Antibody Fv variants against a Pseudomonas DUF600 protein

The target was a DUF600 domain-containing protein from Pseudomonas: MTEDKIYQRLGQLLVDEAPESAMRVIVDVELSPEDDHCQLLFDYVDGKGERDWFSPSSGEVDRIVMNSLVALRKLHRAQNLTAGLPAWNACEIAMDIVGGKLEIDFRYDETLYLQTD

The starting Fv, with its heavy and light chains each numbered sequentially, was: VH: QVQLVQSGAEVKKPGASVKVSCKASGYTSTRYYINWVRQAPRQGLEWMGMIKFSSGYPRYAQKFKDRVTMTRDTSTSTVYMELSSLRSEDTAVYYCARLNLAPWDPNGGDYWGQGTLVTVSS VL: DIVMTQTPLSLSVTPGQPASISCRSSESVVAFPGVQKLYWYLHKPGQPPQLLIYLASNRASGVPDRFSGSGSGTDFTLKISRVEAEDVGVYYCMQSLKLPYTFGGGTKVEIK

Computed backbone of the complex, before any changes:
Amino acid sequence: MTEDKIYQRLGQLLVDEAPESAMRVIVDVELSPEDDHCQLLFDYVDGKGERDWFSPSSGEVDRIVMNSLVALRKLHRAQNLTAGLPAWNACEIAMDIVGGKLEIDFRYDETLYLQTD
Amino acid sequence: QVQLVQSGAEVKKPGASVKVSCKASGYTSTRYYINWVRQAPRQGLEWMGMIKFSSGYPRYAQKFKDRVTMTRDTSTSTVYMELSSLRSEDTAVYYCARLNLAPWDPNGGDYWGQGTLVTVSS
Amino acid sequence: DIVMTQTPLSLSVTPGQPASISCRSSESVVAFPGVQKLYWYLHKPGQPPQLLIYLASNRASGVPDRFSGSGSGTDFTLKISRVEAEDVGVYYCMQSLKLPYTFGGGTKVEIK
């Protein structure tokens, strides 16, 4: 699946899941290095600019988001020569419901590995 | 060493507000969540909400949404939880915590503040 | 909200004997592809809660191997193979599948 098709699938999914008042949907993601689990937090912003969280309609939404992100990370690894580190471990997905534009801000956040000592 | 240090105990009257602070140290980044969990006498643990330190964006449990405000101060690495319109039922120990819910850090531990007793009495 | 129900409410154990605590959720706490968003905590008086088990079956750093977690879906168990005096306290399960995060009602473990 091409990167563009993955973005299209995520975009349509988030449009379908968005609360009726939503102008924008945001998904805050942490994805395991082994591609085997994730943490997903869903928020929306309404027409007054107020932000709140929501739960997706079913676990199928979580599955599609995770599978899409795993696919993207595999493509990113194929484009990168890395020494076994993931290309990123976190991202923020932002879907502009009105404009129909999806953006993903990928990052490698070392705080997910904070030392106790 | 990661540490969360909370402000001291408070005694409040019904209808007042309380603001509890939680100072984080030992972190190398600001991209973590601080959760607030309380325990009333003879009650279990209750999650109140969380705030992402980097954005300052909070998420509240519905039960507290109208009375709780969570904020942060990036210059002091401190988060705050303010609970308004206090009732006697709000008497509890309030904890801040960084919960290890990230599935890819299997040996990482939680970090909890020492707790702040808030007593609401007339 | 996902309701977490623990049994028993209290448990009195002879030192060196096993203990078993059950946690049941009102709906599945499984995230794709099979991750159990279930945690066990020990809360001792005068101390903050201590994480014992994450993702149903993984011991947190520094937790003795006499603690083990198991279960899936809606039914989870914490076992202590040989209870020691330092294990006294109230044990809580917690789910992180959906906001709000919710805890079980607690199980008090005592030494007889």

All structures and binding outcomes described here were predicted by computation, and none was measured.

The first mutant changed heavy proline 103 to threonine and heavy aspartate 105 to leucine, both in CDR-H3. The proline had rested against target His37 and Cys38, with its backbone hydrogen-bonded to the histidine, while the aspartate had no consistent partner. The mutant was predicted to bind less tightly than the starting design, which remained the baseline. It could not be placed reliably on the target, so no new contacts could be read. Proline restricts the backbone and may have held the loop in shape, but the two edits were not tested separately.

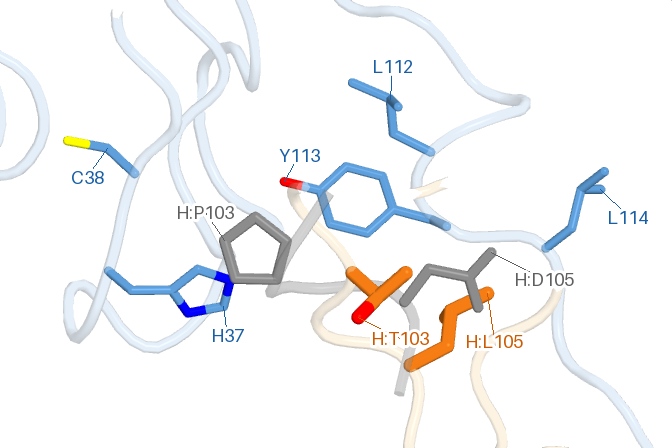
Heavy proline 103 to threonine and aspartate 105 to leucine near target His37, Cys38 and Tyr113, with old side chains gray, new ones orange and target residues blue. These views use one predicted model apiece and draw its polar contacts as dashes; only those that persist from model to model count as bonds in the text.

The second mutant paired heavy alanine 102 to glycine, in CDR-H3, with light proline 33 to asparagine, in CDR-L1. The alanine had only grazed target Glu30, whereas the proline had lain against target Asp36 and Met66. With these edits in place, the binder was predicted to fall far short of the baseline. No dependable binding geometry emerged. Both edits allowed more backbone freedom, so loosened loops were a plausible cause.

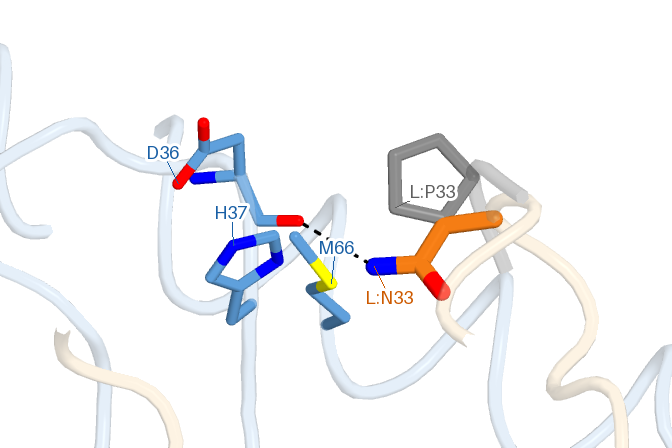
Light proline 33 to asparagine beside target Asp36, His37 and Met66.

Next came heavy arginine 31 to serine, in CDR-H1, with heavy aspartate 105 to isoleucine. The arginine had touched target Arg107 and Asp109, bringing two positive charges close together, and the aspartate had made no lasting contact. Judged against the baseline, the pair conferred improved predicted binding, and both edits were carried forward. Heavy Ser31 only brushed target Glu30 and Asp109, and heavy Ile105 just reached target Leu112. Heavy Ser29 gained a hydrogen bond to target Asp109, while heavy Trp104 lost contact with target Leu112, as did light Pro33 with target Met66. Since the new side chains touched so little, the benefit probably lay in what had been removed: repulsion from target Arg107, an unpaired carboxylate facing an acidic target, or both.

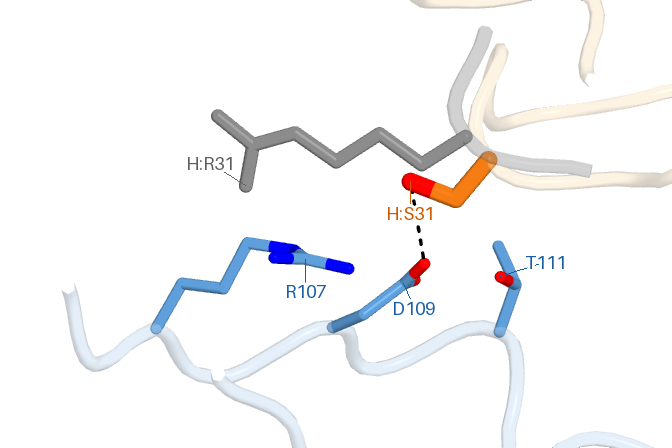
Heavy arginine 31 to serine beside target Arg107, Asp109 and Thr111.

The fourth mutant changed heavy threonine 28 to asparagine, in CDR-H1, and light leucine 99 to threonine, in CDR-L3. The threonine had made glancing contact with target Thr111, and the leucine had sat against Leu41 and Trp53 on the target's strands. The complex was predicted to be much weaker than that of the baseline. Its arrangement was too uncertain to interpret, though a short, polar threonine would be expected to cover that hydrophobic patch poorly.

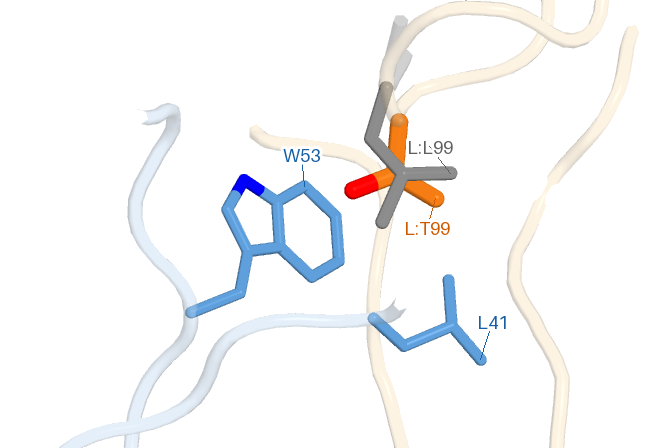
Light leucine 99 to threonine beside target Leu41 and Trp53.

The fifth mutant combined heavy isoleucine 105 to alanine with light proline 33 to glutamine. The isoleucine had skimmed target Leu112, and the proline had leaned on target Asp36. With both in place, the modelled binder underperformed the baseline. Heavy Ala105 met target Tyr113, and light Gln33 reached target Asp36 and Met66. Neighbouring light Phe32 traded target Asn67 for Cys38 and Asp62, and heavy Ser29 lost its hydrogen bond to target Asp109. Removing the proline may have let CDR-L1 settle less favorably, although the smaller side chain at heavy 105 could also have contributed.

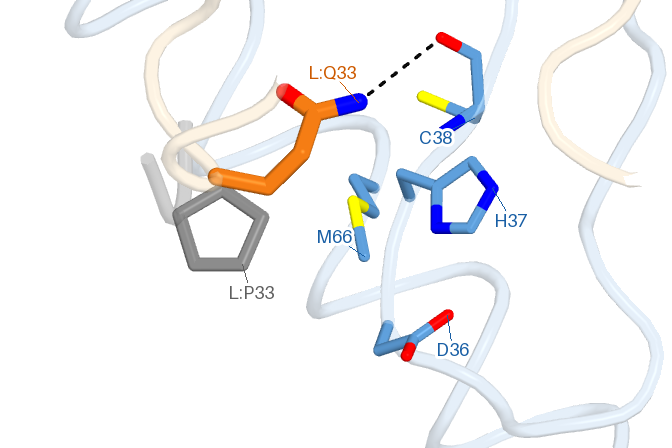
Light proline 33 to glutamine with target Asp36, His37, Cys38 and Met66.

The sixth mutant took heavy proline 106 to tyrosine, in CDR-H3, and light tyrosine 101 to threonine, in CDR-L3. Both old residues had made only marginal contacts, the proline with target Gln115 and the tyrosine with target Gln39 and Leu41. Relative to the baseline, the edits greatly diminished predicted binding. There was no trustworthy model of the complex, and such slight contacts did not explain so large a loss. The light-chain tyrosine may have supported the surrounding loops, or the new heavy-chain ring may have lacked room.

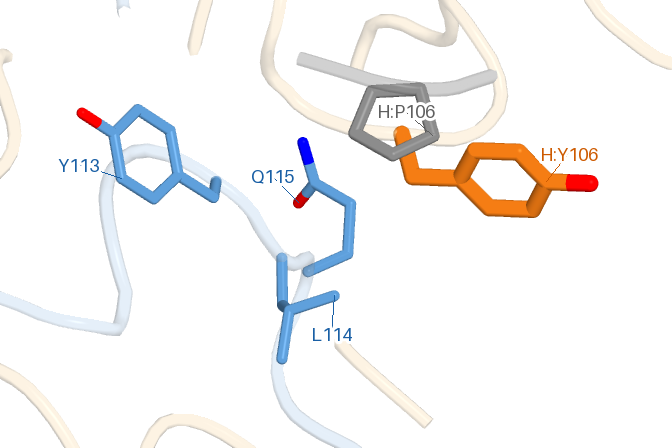
Heavy proline 106 to tyrosine near target Tyr113, Leu114 and Gln115.

Light proline 33 to glutamine then appeared again, this time with heavy serine 29 to phenylalanine in CDR-H1. The serine had hydrogen-bonded to target Asp109 and touched target Thr111, and the proline had contacted target Asp36. This mutant was computed to bind less tightly than the baseline. Heavy Phe29, with no hydroxyl to offer, lost the bond and scarcely reached target Thr111. Light Gln33 spread over target Asp36, His37 and Met66, but light Phe32 again left target Asn67. That loss in both glutamine mutants suggested that the proline helped position its aromatic neighbour.

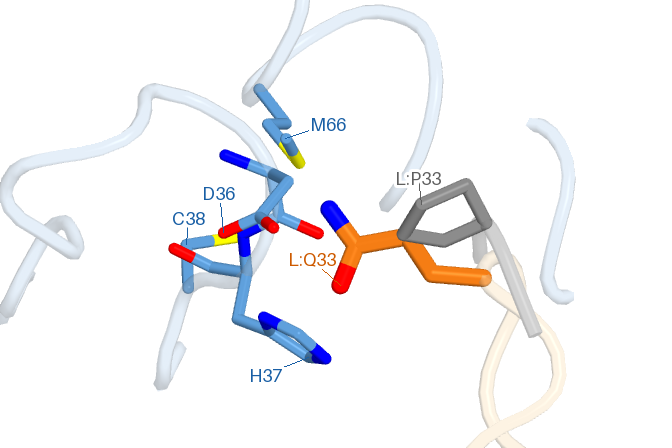
Light proline 33 to glutamine among target Asp36, His37, Cys38 and Met66.

The eighth mutant changed heavy proline 106 to lysine and heavy glycine 109 to asparagine, both in CDR-H3. The proline had grazed target Gln115, and the glycine had no regular contact. With these edits, the binder was predicted to outbind the baseline by a wide margin, and it became the new baseline. The backbone of heavy Lys106 hydrogen-bonded to target Gln115, and heavy Asn109 bonded to target Asp117. Heavy Trp104 gained a hydrogen bond to the backbone of target Leu112, heavy Ser29 switched its bond from target Asp109 to Thr111, and light Pro33 regained target Met66. The likely gain was a better grip on the target's C-terminal loop. Unlike proline, lysine has a backbone NH to donate, but so had the tyrosine tried earlier, so the side chain or the accompanying edits presumably mattered too.

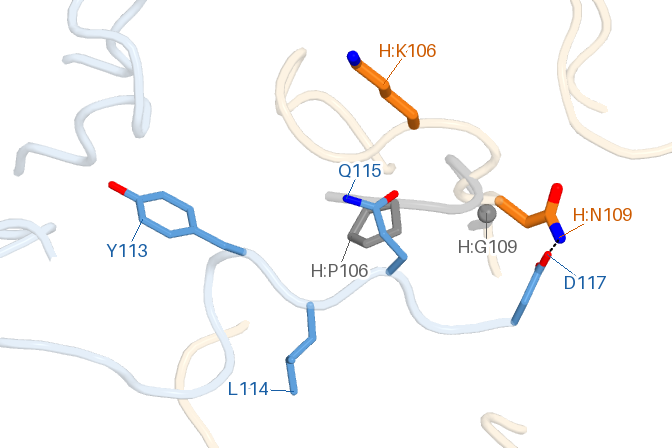
Heavy proline 106 to lysine and glycine 109 to asparagine with target Tyr113, Leu114, Gln115 and Asp117.

The ninth mutant paired heavy isoleucine 105 to aspartate with light valine 35 to aspartate, in CDR-L1. By now the isoleucine lay against target Tyr113 and Gln115, and the valine against target His37. The mutant was predicted to bind far less tightly than the baseline. Light Asp35 hydrogen-bonded to target His37 and the backbone of target Cys38, and light Leu55 also met that histidine. However, heavy Asp105 kept only a faint touch on target Gln115, heavy Tyr111 lost its bond to the backbone of target Thr116, and light Pro33 left target Asp36. The new hydrogen bonds probably could not repay the lost packing and the cost of bringing two carboxylates against an acidic protein.

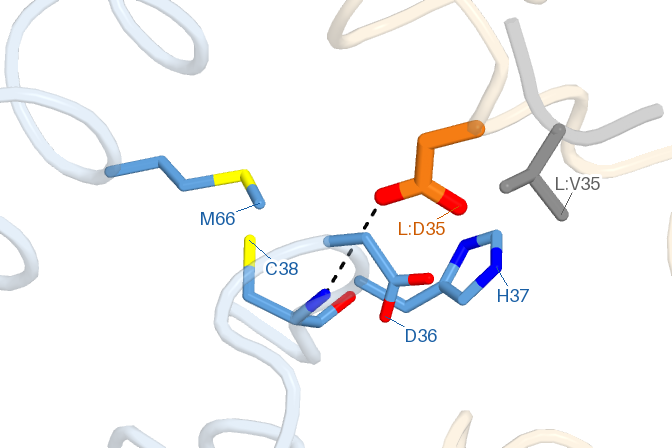
Light valine 35 to aspartate beside target Asp36, His37, Cys38 and Met66.

The tenth mutant changed heavy alanine 102 to arginine and light phenylalanine 32 to tyrosine. The alanine had no stable contact in this baseline, while the phenylalanine lay along target helix residues Arg63, Met66 and Asn67. Judged against the baseline, the edits improved computed binding, and both were kept. Heavy Arg102 formed a salt bridge with target Glu30 and touched target Leu112. Light Tyr32 preserved the ring's contacts and added a hydrogen bond to target Asn67. Heavy Val2, Tyr27 and Thr28 also gathered around target Asp117, although heavy Tyr57, Trp104 and Tyr111 each gave up a contact. Each edit supplied a complementary polar partner, so either or both could have accounted for the gain.

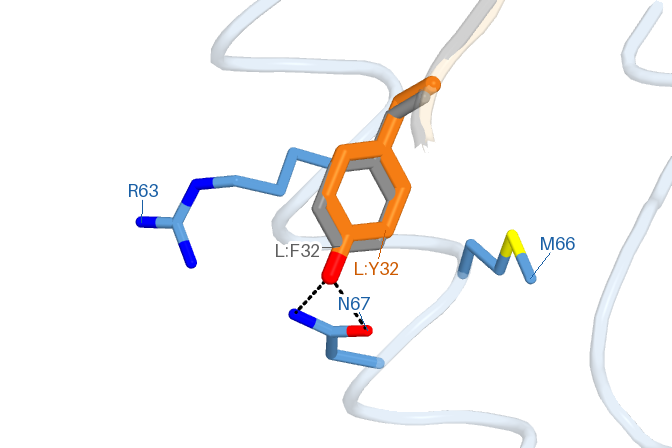
Light phenylalanine 32 to tyrosine with target Arg63, Met66 and Asn67.

The next mutant took heavy arginine 59 to threonine, in CDR-H2, and light leucine 99 to asparagine. Both old residues had covered target Leu41 and Trp53, and the arginine had formed a salt bridge with target Asp43 while lying near target Arg51. With these edits in place, the binder was expected to fare far worse than the baseline. Both new side chains still touched target Trp53, but neither reached target Leu41, and the salt bridge was gone. Heavy Thr28, Tyr60 and Trp104 lost backbone hydrogen bonds, while gains elsewhere included a bond from heavy Tyr57 to target Arg51. Uncovering the hydrophobic patch and breaking the ion pair probably outweighed any relief of repulsion.

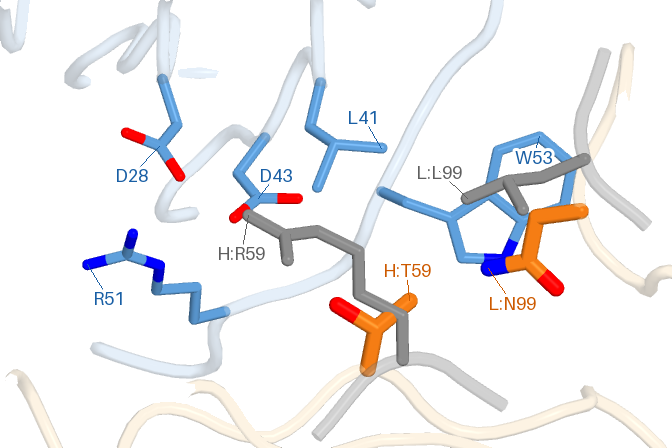
Heavy arginine 59 to threonine and light leucine 99 to asparagine near target Leu41, Asp43, Arg51 and Trp53.

The twelfth mutant combined heavy arginine 59 to tyrosine with heavy proline 103 to asparagine. The arginine had engaged target Leu41, Asp43 and Trp53, and the proline had rested on target His37. The modelled complex was much weaker than the baseline. Heavy Tyr59 retained the hydrophobic contacts but not the salt bridge, and heavy Asn103 still met the histidine. The binder shifted, however, with heavy Thr28 and Arg98 losing contacts to target Asp117 and heavy Trp104 leaving target His37. The missing charge, a more flexible CDR-H3, or both may have unseated it.

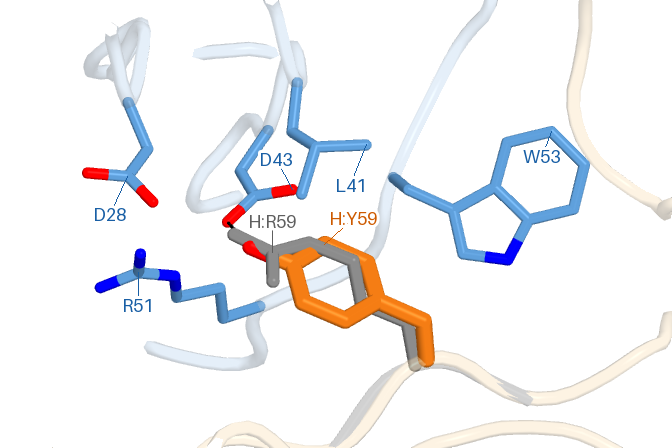
Heavy arginine 59 to tyrosine near target Leu41, Asp43, Arg51 and Trp53.

The thirteenth mutant changed light tyrosine 32 to leucine and light leucine 99 to tryptophan. The tyrosine had spanned target Arg63, Met66 and Asn67, and the leucine had contacted target Leu41 and Trp53. Compared with the baseline, the pair sharply reduced predicted binding. Light Leu32 kept only target Met66, while light Trp99 touched the same residues as its predecessor. Heavy Ile105 picked up target Tyr113, and heavy Arg98 lost its packing against target Asp117. Poorer coverage of the helix was the most visible explanation, though the bulky tryptophan may have added strain.

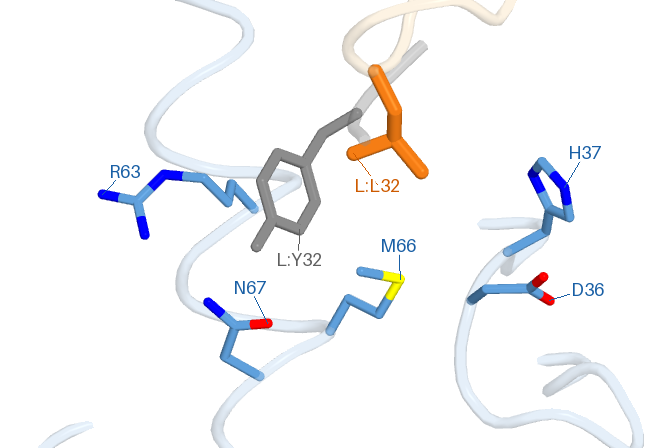
Light tyrosine 32 to leucine with target Arg63, Met66 and Asn67.

The fourteenth mutant changed heavy threonine 28 to serine and heavy serine 29 to glutamine. The threonine had hydrogen-bonded to target Asp117 through both backbone and side chain, and the serine had bonded to target Thr111. With these edits, the binder was predicted to roughly match the baseline, and they were not carried forward. Heavy Ser28 kept both bonds, consistent with its retained hydroxyl. Heavy Gln29 still touched target Thr111 but bonded instead to target Asp117 and the backbone of target Leu114, apparently an even exchange.

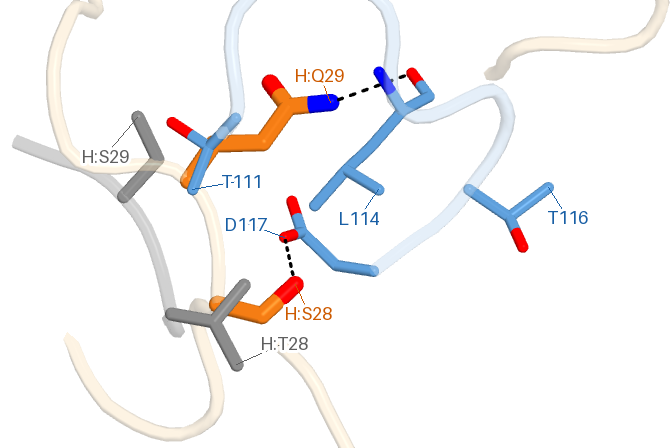
Heavy threonine 28 to serine and serine 29 to glutamine with target Thr111, Leu114, Thr116 and Asp117.

The best design overall was the tenth mutant, which had a confidently modelled interface and was predicted to bind far better than the start. It carried heavy arginine 31 to serine, alanine 102 to arginine, aspartate 105 to isoleucine, proline 106 to lysine and glycine 109 to asparagine, together with light phenylalanine 32 to tyrosine.

Its sequence was: VH: QVQLVQSGAEVKKPGASVKVSCKASGYTSTSYYINWVRQAPRQGLEWMGMIKFSSGYPRYAQKFKDRVTMTRDTSTSTVYMELSSLRSEDTAVYYCARLNLRPWIKNGNDYWGQGTLVTVSS VL: DIVMTQTPLSLSVTPGQPASISCRSSESVVAYPGVQKLYWYLHKPGQPPQLLIYLASNRASGVPDRFSGSGSGTDFTLKISRVEAEDVGVYYCMQSLKLPYTFGGGTKVEIK

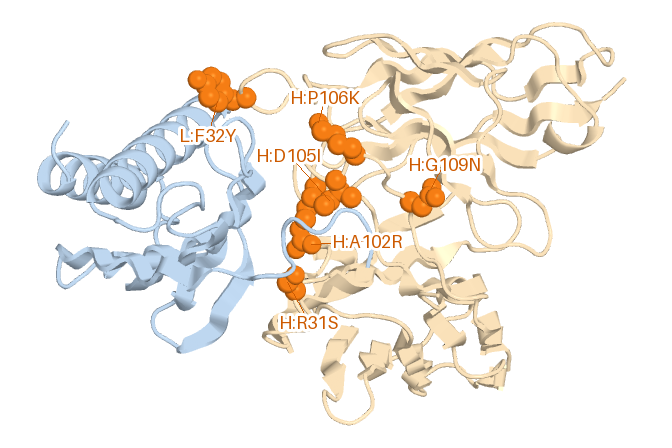
The whole final complex, with the target pale blue, the binder pale orange and the side chains that differ from the start as orange spheres.

Because the edits came in pairs, the preferences at single positions remained inferences. On the target's strands, the predictions favored positive side chains with acidic partners: heavy Lys52 and Arg102 around target Asp28 and Glu30, heavy Arg59 at target Asp43, and heavy Lys65 at target Asp52. They also favored keeping the patch of target Leu41 and Trp53 covered by light Leu99 and heavy Tyr33, Met50 and Arg59. The target's helix was best served by an aromatic ring at light 32, with a proline beside it. Along the target's C-terminal loop, the favored design had small hydroxyl residues at heavy 28, 29 and 31, hydrophobic Trp104 and Ile105 in CDR-H3, a backbone free to hydrogen-bond at heavy 106, and heavy Arg98 paired with target Asp117. The predictions went against designs that put arginine beside target Arg107, aspartates at heavy 105 and light 35, or short polar residues at light 99, and against those that replaced heavy Pro103, light Pro33 or light Tyr101.